Q: The target is an SMI1/KNR4 family protein from Roseateles: MLDLHQFIALFQGRPVPEDLIRLGGFQNVVKTQYTQSLWLTDHEKRGLEAGWSTDPAFLERLVAFGVANGSGSFYALWNPDDGSEPAEWPVVVFGDEGGEWVIARNLRELLQLSGLDVEPYVDHESAYFFIDEDEEDEDKYASDAIEDYREWLREVAQLDPLADPDPVVERARAQWQAQFDAWKAPYLEGR

The starting minibinder is: GRLQELKQQMREAKAPYREHKEAYLAENAVLSKDIEDHPENYSKAEQEAAYEALEAESLGEFKAKKAVFKVLIHQAVDVKKALQ

Backbone model:
Amino acid sequence: MLDLHQFIALFQGRPVPEDLIRLGGFQNVVKTQYTQSLWLTDHEKRGLEAGWSTDPAFLERLVAFGVANGSGSFYALWNPDDGSEPAEWPVVVFGDEGGEWVIARNLRELLQLSGLDVEPYVDHESAYFFIDEDEEDEDKYASDAIEDYREWLREVAQLDPLADPDPVVERARAQWQAQFDAWKAPYLEGR
Amino acid sequence: GRLQELKQQMREAKAPYREHKEAYLAENAVLSKDIEDHPENYSKAEQEAAYEALEAESLGEFKAKKAVFKVLIHQAVDVKKALQ
Repeated sequence: MLDLHQFIALFQGRPVPEDLIRLGGFQNVVKTQYTQSLWLTDHEKRGLEAGWSTDPAFLERLVAFGVANGSGSFYALWNPDDGSEPAEWPVVVFGDEGGEWVIARNLRELLQLSGLDVEPYVDHESAYFFIDEDEEDEDKYASDAIEDYREWLREVAQLDPLADPDPVVERARAQWQAQFDAWKAPYLEGR
Repeated sequence: GRLQELKQQMREAKAPYREHKEAYLAENAVLSKDIEDHPENYSKAEQEAAYEALEAESLGEFKAKKAVFKVLIHQAVDVKKALQ
């Protein structure tokens, strides 16, 4: 069960995106996997420190809020230092084998991507979602609560389902990746 | 063709990863229920340590099973991009 008090504390007094609070409540009610794409947690700061940097200036511009896959990749909101609030910050994914990629322009885009019910693939060349359009229903792994999540997405978040993740991920990378790369580089040079 | 062969290999290689994920989620649910039912048995630090221990026990198996199909995923993405 997600401790919402600890989760809110990740934001250090900044406005927490309302959709994250609502998703945290939803996660605690359904109590099972609702998408392969995302699971909210307050523990992923340890991954930033262990795999990337302990510099306070690095850590203060990231809010690591969720697990992206079973092998240790995770999401963070990245503060672009342009006066925007966390709800507008780009979402980045940190790969368990390396790679740091913008994957959505904001949280709401990640929530739409999560309706596809697939883990992101993250490597040193990119991050993306792979959809196998030819996979038969009997072969397809589906999260137990994916239909509950899609209902939550439509009714609570008021977001439409996606058919194709690629344009969403590509637009986010086009807008933010170069700036994110330039910002992170000084912190990663000694790795 | 080649994409269909890769997809078949991916489905076979994904099954053990999926099975491990299901087992992990079941263990997580058991731990979560125990914490909810017996909050007096767990401080905040003990709750965190229990989840960390479960994650640590499971992580190596996730990585091992992902490695089996990781190359296939990369190849399938490349072939799919080439067809677009």

All structures and binding changes here are computed predictions, not measurements.

What does R11N/F62K do to the binder?

A: R11, in helix 1, only brushes the target's D132 and E135, while F62, in helix 2, rests on the target loop at G70 and S71. The mutant is predicted to be deleterious, so the start remains the running best. No reliable bound structure emerges. Lysine may be a poor substitute for a ring lying against a loop, though either substitution could be responsible.

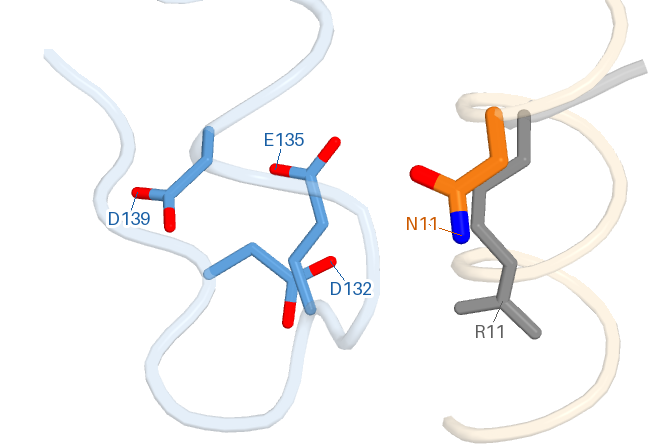
R11N is shown near target D132, E135 and D139, with the old side chain gray, the new one orange and target residues blue. Here and below, any dashes link polar atoms that lie close in one sampled model; the text counts only contacts that most of the models share.

Q: What about A15E/S58F, one in each helix?

A: Neither original residue keeps a steady contact with the target. Predicted affinity is essentially unchanged, and the pair is not kept. The new side chains find no lasting partners either, which probably explains the result. Elsewhere, binder H74 gains a hydrogen bond and packing with target Y121, while binder R18 loses its hydrogen bond to target D139.

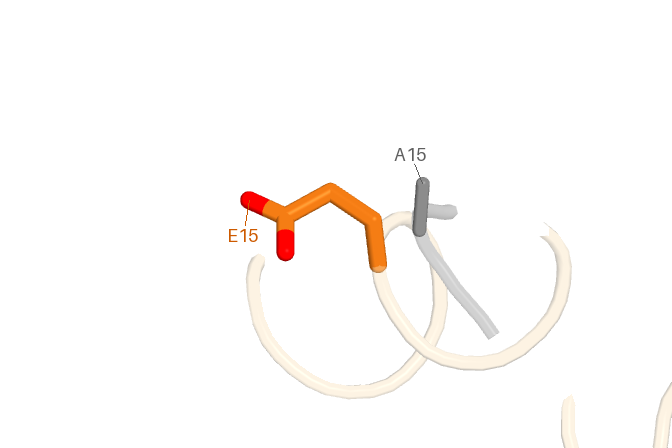
A15E is shown, with no target residue close enough to draw.

Q: How does H74L/A76Y fare?

A: In helix 2, H74 grazes target D123, E125 and Y128, and A76 sits against target F130. Predicted affinity decreases, and the mutant cannot be placed with confidence. Leucine may suit the acidic surroundings poorly, or tyrosine may crowd F130.

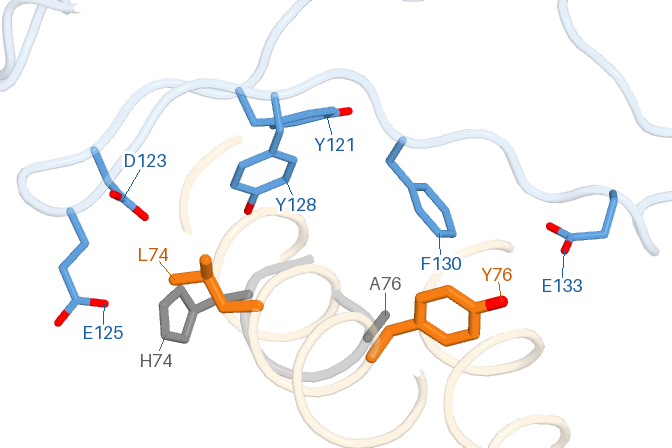
H74L/A76Y is shown with target residues including D123, E125, Y128 and F130.

Q: And K7L/A76F?

A: K7, in helix 1, forms salt bridges with target D132 and D134, and A76 touches target F130. This pair is predicted to be deleterious, with no dependable pose. Leucine cannot pair with those acids, and a ring at binder position 76 may again be too bulky, but the effects cannot be separated.

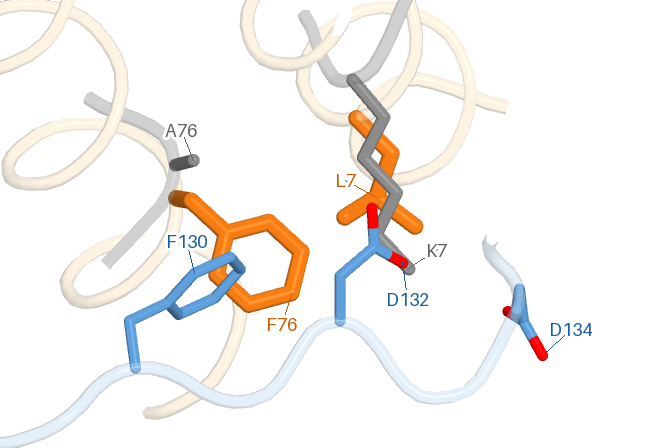
K7L/A76F appears beside target F130, D132 and D134.

Q: What happens with K63N alone?

A: From helix 2, K63 hydrogen-bonds to the backbone of target S71 and forms a salt bridge with target D96. Predicted affinity decreases, and the binding arrangement becomes uncertain. Asparagine is shorter and uncharged, so the lysine's reach and charge probably matter here.

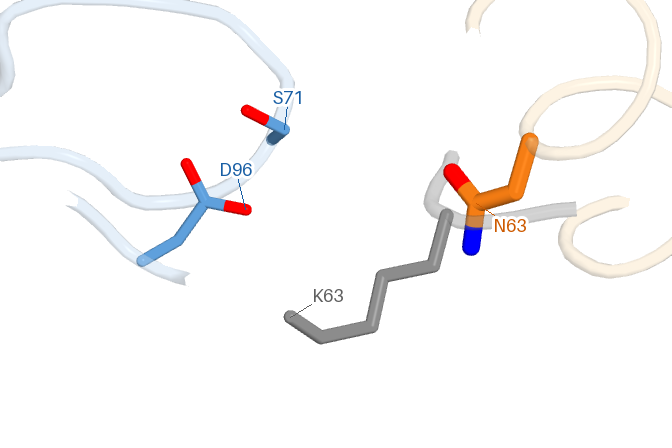
K63N is shown with target S71 and D96.

Q: What comes of I73G/K80E, further along helix 2?

A: I73 lies against target Y121, and K80 pairs with target E133. The substitutions are predicted to be deleterious and leave no trustworthy complex. Glycine removes a hydrophobic side chain and can loosen a helix, while glutamate would face a like charge; either could contribute.

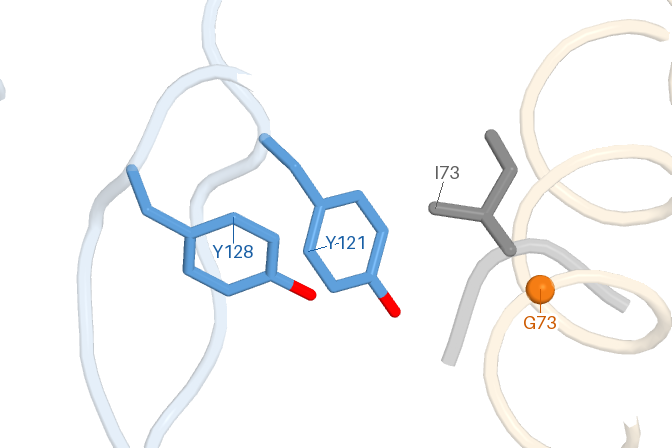
I73G is laid onto the earlier design's pose, near target Y121 and Y128.

Q: How about E36S/K63L/K80L?

A: Each original residue makes a salt bridge: E36 in helix 1 with target K31, K63 with target D96, and K80 with target E133. Predicted affinity decreases sharply. There is no reliable pose to inspect, but removing charge pairs spread across the interface is a plausible cause.

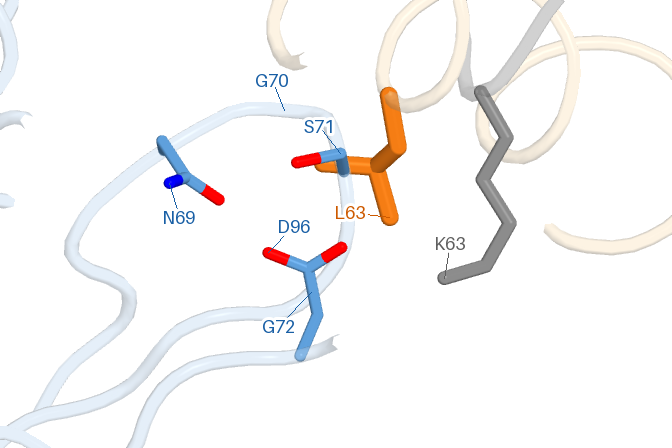
K63L is laid onto the earlier design's pose, beside target N69 to G72 and D96.

Q: What does R11H/R18V do?

A: In helix 1, R11 lightly touches target D132 and E135, while R18 contacts target Y141 and hydrogen-bonds to the backbone of target D139. The mutant is predicted to be deleterious, so the start is still the running best. Its placement is unresolved. Losing two positive charges beside an acidic loop may hurt, and valine may be too short to reach Y141.

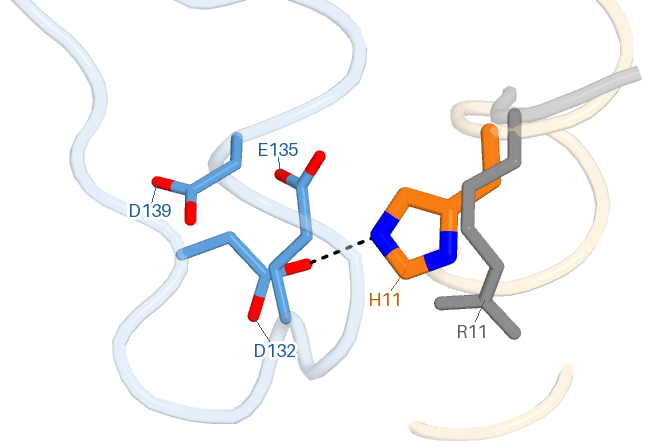
R11H is shown near target D132, E135 and D139.

Q: And R18H/E22K?

A: Both helix 1 residues lean on target Y141, and R18 also has its backbone bond to target D139. Predicted affinity increases greatly, making this the running best. H18 and K22 both still contact Y141, and the D139 bond is gone, so the contacts do not explain the gain. Replacing glutamate with lysine may ease repulsion from the acidic target, but neither substitution is tested alone.

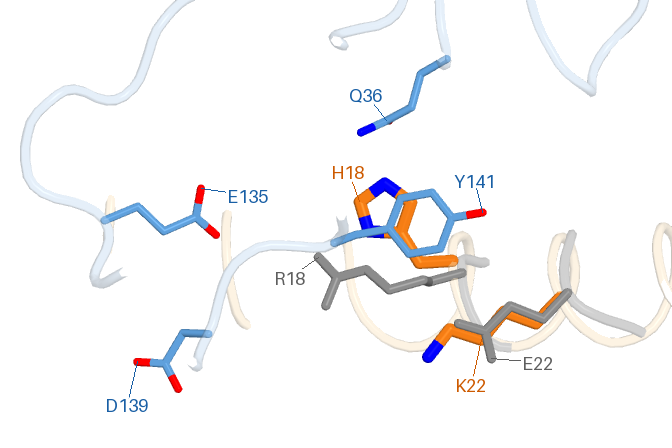
R18H/E22K appears with target Q36, E135, D139 and Y141.

Q: On that background, what does K21H/K63N/K66T do?

A: K21, in helix 1, hydrogen-bonds to target Q33 and pairs with target E119. In helix 2, K63 and K66 both pair with target D96, and K66 also bonds to target S71. The mutant is predicted to be strongly deleterious and has no convincing pose. Losing lysines that face acids is the likely cost, consistent with K63N alone.

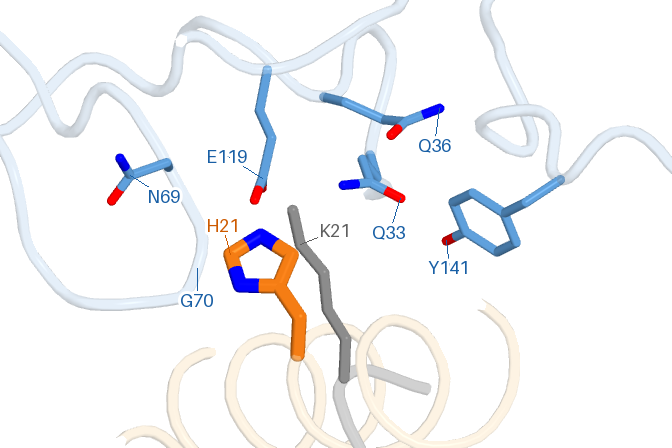
K21H is shown with target residues including Q33, Q36, E119 and Y141.

Q: What about H18V/K63Y/K66R?

A: H18 touches target Y141, both lysines engage target D96, and K66 bonds to target S71. There is a large decrease in predicted affinity, and no new contacts can be trusted. Arginine preserves the charge at 66, so suspicion falls more on the charge lost at 63 or the ring lost at 18, though neither is isolated.

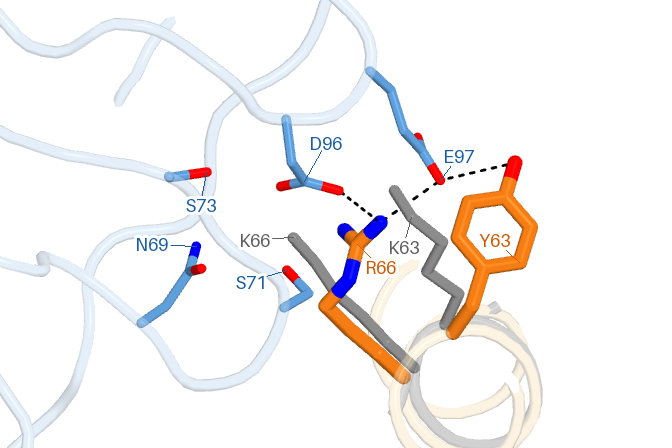
K63Y/K66R is shown near target N69, S71, S73, D96 and E97.

Q: How does R11V/L59F fare?

A: In the running best, R11 forms a salt bridge with target D132 and rests against target E135, while L59, in helix 2, touches target S71. Predicted affinity decreases steeply, leaving the pose in doubt. Valine gives up the charge pair, and phenylalanine may be too large for the space beside S71.

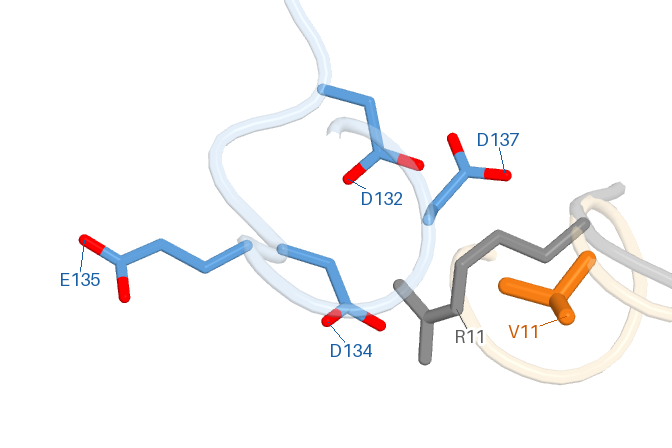
R11V appears beside target D132, D134, E135 and D137.

Q: And K33E/K70R?

A: K33, in helix 1, has no regular partner, and K70, in helix 2, pairs with target E97. The mutant is predicted to be neutral and is not carried forward. E33 stays unengaged, while R70 keeps the salt bridge and also packs against E97, so either basic residue seems to serve. Binder K7 loses a contact with target F130.

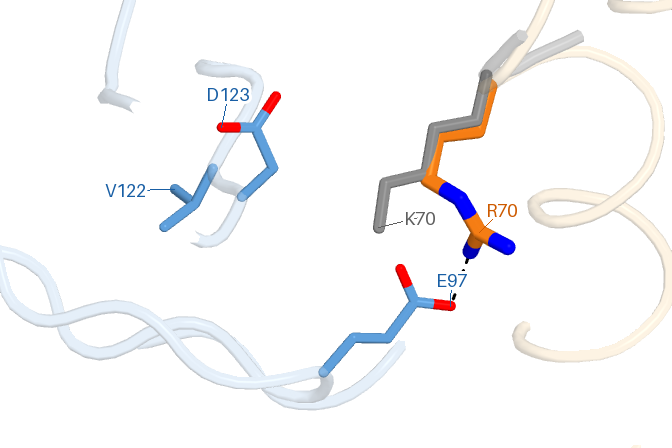
K70R is shown with target E97, V122 and D123.

Q: What does E55Y do?

A: E55, in helix 2, makes no consistent contact with the target. The substitution is predicted to be beneficial and joins the running best. Y55 hydrogen-bonds to the backbone of target G70 and G72, probably because its long, rigid side chain delivers a hydroxyl to backbone that glycines leave exposed.

Other contacts shift too. Binder K66 trades target S71 and D96 for E119, binder K70 gains a bond to the backbone of target V122, and binder Q4 loses one to target D134.

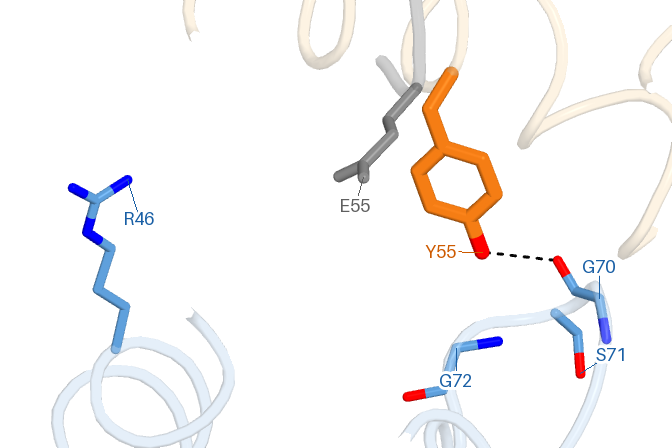
E55Y is shown near target R46, G70, S71 and G72.

Q: What comes of K66M/K70R?

A: K66 now pairs with target E119 and lies against target Y121, while K70 engages target E97, V122 and D123. Predicted affinity holds about level, and the running best stays as it is. M66 retains the Y121 contact, whereas R70 only skims E97 and D123. New contacts may compensate: binder K63 with target E97, binder K21 with target Y141, and binder Q4 with target D134.

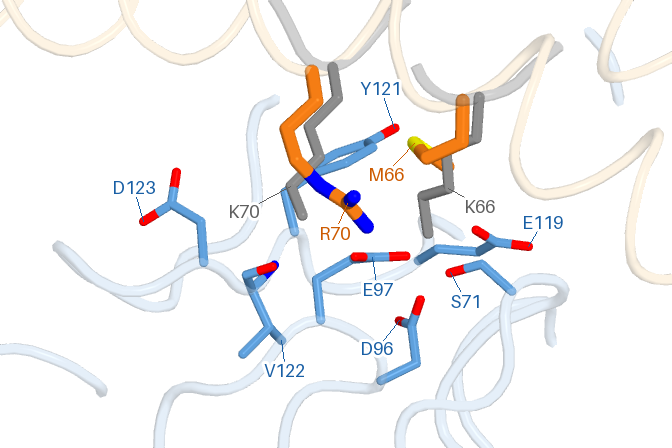
K66M/K70R appears with target residues including E97, E119, Y121 and D123.

Q: How about K7R/Y17R, both in helix 1?

A: K7 forms salt bridges with target D132, E133 and D134. Y17 hydrogen-bonds to target E119 and the backbone of target G70, and also packs against E119. The pair is predicted to be highly deleterious, with no credible bound arrangement. Since K7R keeps its charge, losing the tyrosine's ring and hydroxyl is the likelier cause, though that is an inference.

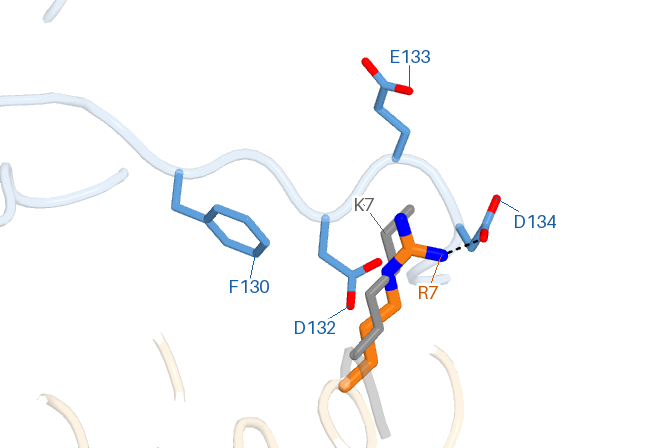
K7R is shown beside target F130, D132, E133 and D134.

Q: What happens with K14L/K70R/A76I?

A: K14, in helix 1, has no stable contact, K70 engages target E97, V122 and D123, and A76 touches target F130. Predicted affinity increases, and all three substitutions enter the running best. L14 reaches F130, I76 meets both F130 and target Y128, and R70 keeps E97 while packing against and hydrogen-bonding to target Y121. Meanwhile, binder K66 returns from target E119 to D96, and binder K7 loses its bridges to target D132 and D134.

Fuller coverage of the target's aromatic rings probably helps. K70R appears in two mutants predicted to be neutral, which hints at the hydrophobic pair without proving it.

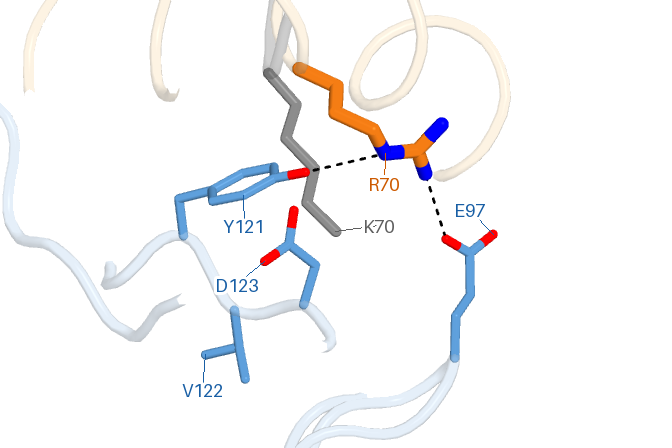
K70R is shown with target E97, Y121, V122 and D123.

Q: And F62L/K66L?

A: F62 covers target G70 and S71. K66 pairs with target D96, touches target Y121 and bonds to the backbone of target V122. Predicted affinity decreases greatly, so the mutant is dropped. L62 hardly reaches G70, and L66 only brushes S71. Binder R70 also swaps target E97 for D96 and loses its bond to Y121, and binder I76 slips off target Y128. The leucines seem to lack the necessary reach; charge alone is a weak explanation, given the neutral prediction for K66M/K70R.

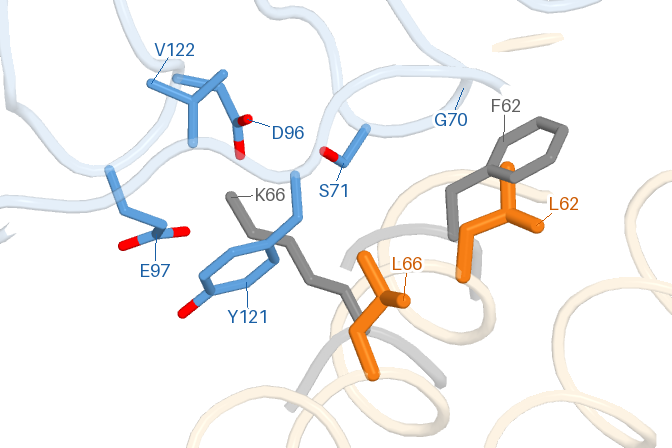
F62L/K66L appears with target G70, S71, D96, E97, Y121 and V122.

Q: Which design is best overall?

A: It carries K14L/R18H/E22K/E55Y/K70R/A76I, with a confidently modelled interface and far higher predicted affinity than the start. Its sequence is: GRLQELKQQMREALAPYHEHKKAYLAENAVLSKDIEDHPENYSKAEQEAAYEALYAESLGEFKAKKAVFRVLIHQIVDVKKALQ

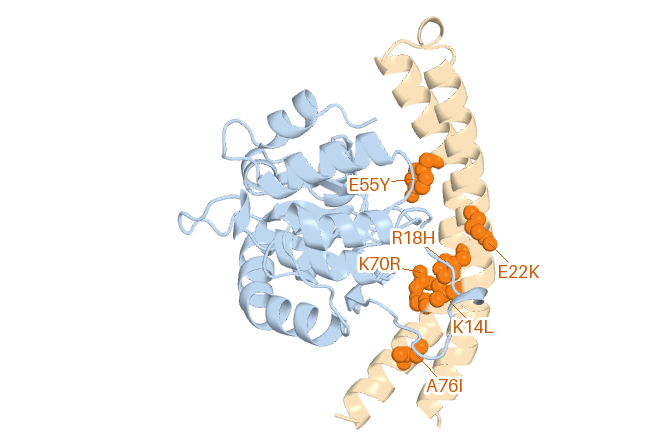
The whole final complex is shown with the target pale blue, the binder pale orange and side chains that differ from the start as orange spheres.

Q: What does this target want from a binder?

A: The predictions favor long, positive side chains facing its acidic loops: binder K7 and R11 at target E133 and D132, K21 at target E119, K63 and K66 at target D96, and R70 at target E97. K63 has the most direct support, while position 66 may also accept methionine.

They also favor aromatic residues around the target's G70 to G72 loop, with binder Y17 and Y55 bonding to its backbone and F62 lying against it. Aliphatic side chains at binder M10, L14, I73, I76 and V77 cover the target's Y121, Y128 and F130 rings, and binder H18 and K22 rest on target Y141.

The predictions argue against removing the charge at binder position 63 or stripping several salt bridges at once. They also disfavor mutants that replace binder R11, Y17 or F62, or put valine at 18 or an aromatic ring at 76, although those substitutions only appear alongside others.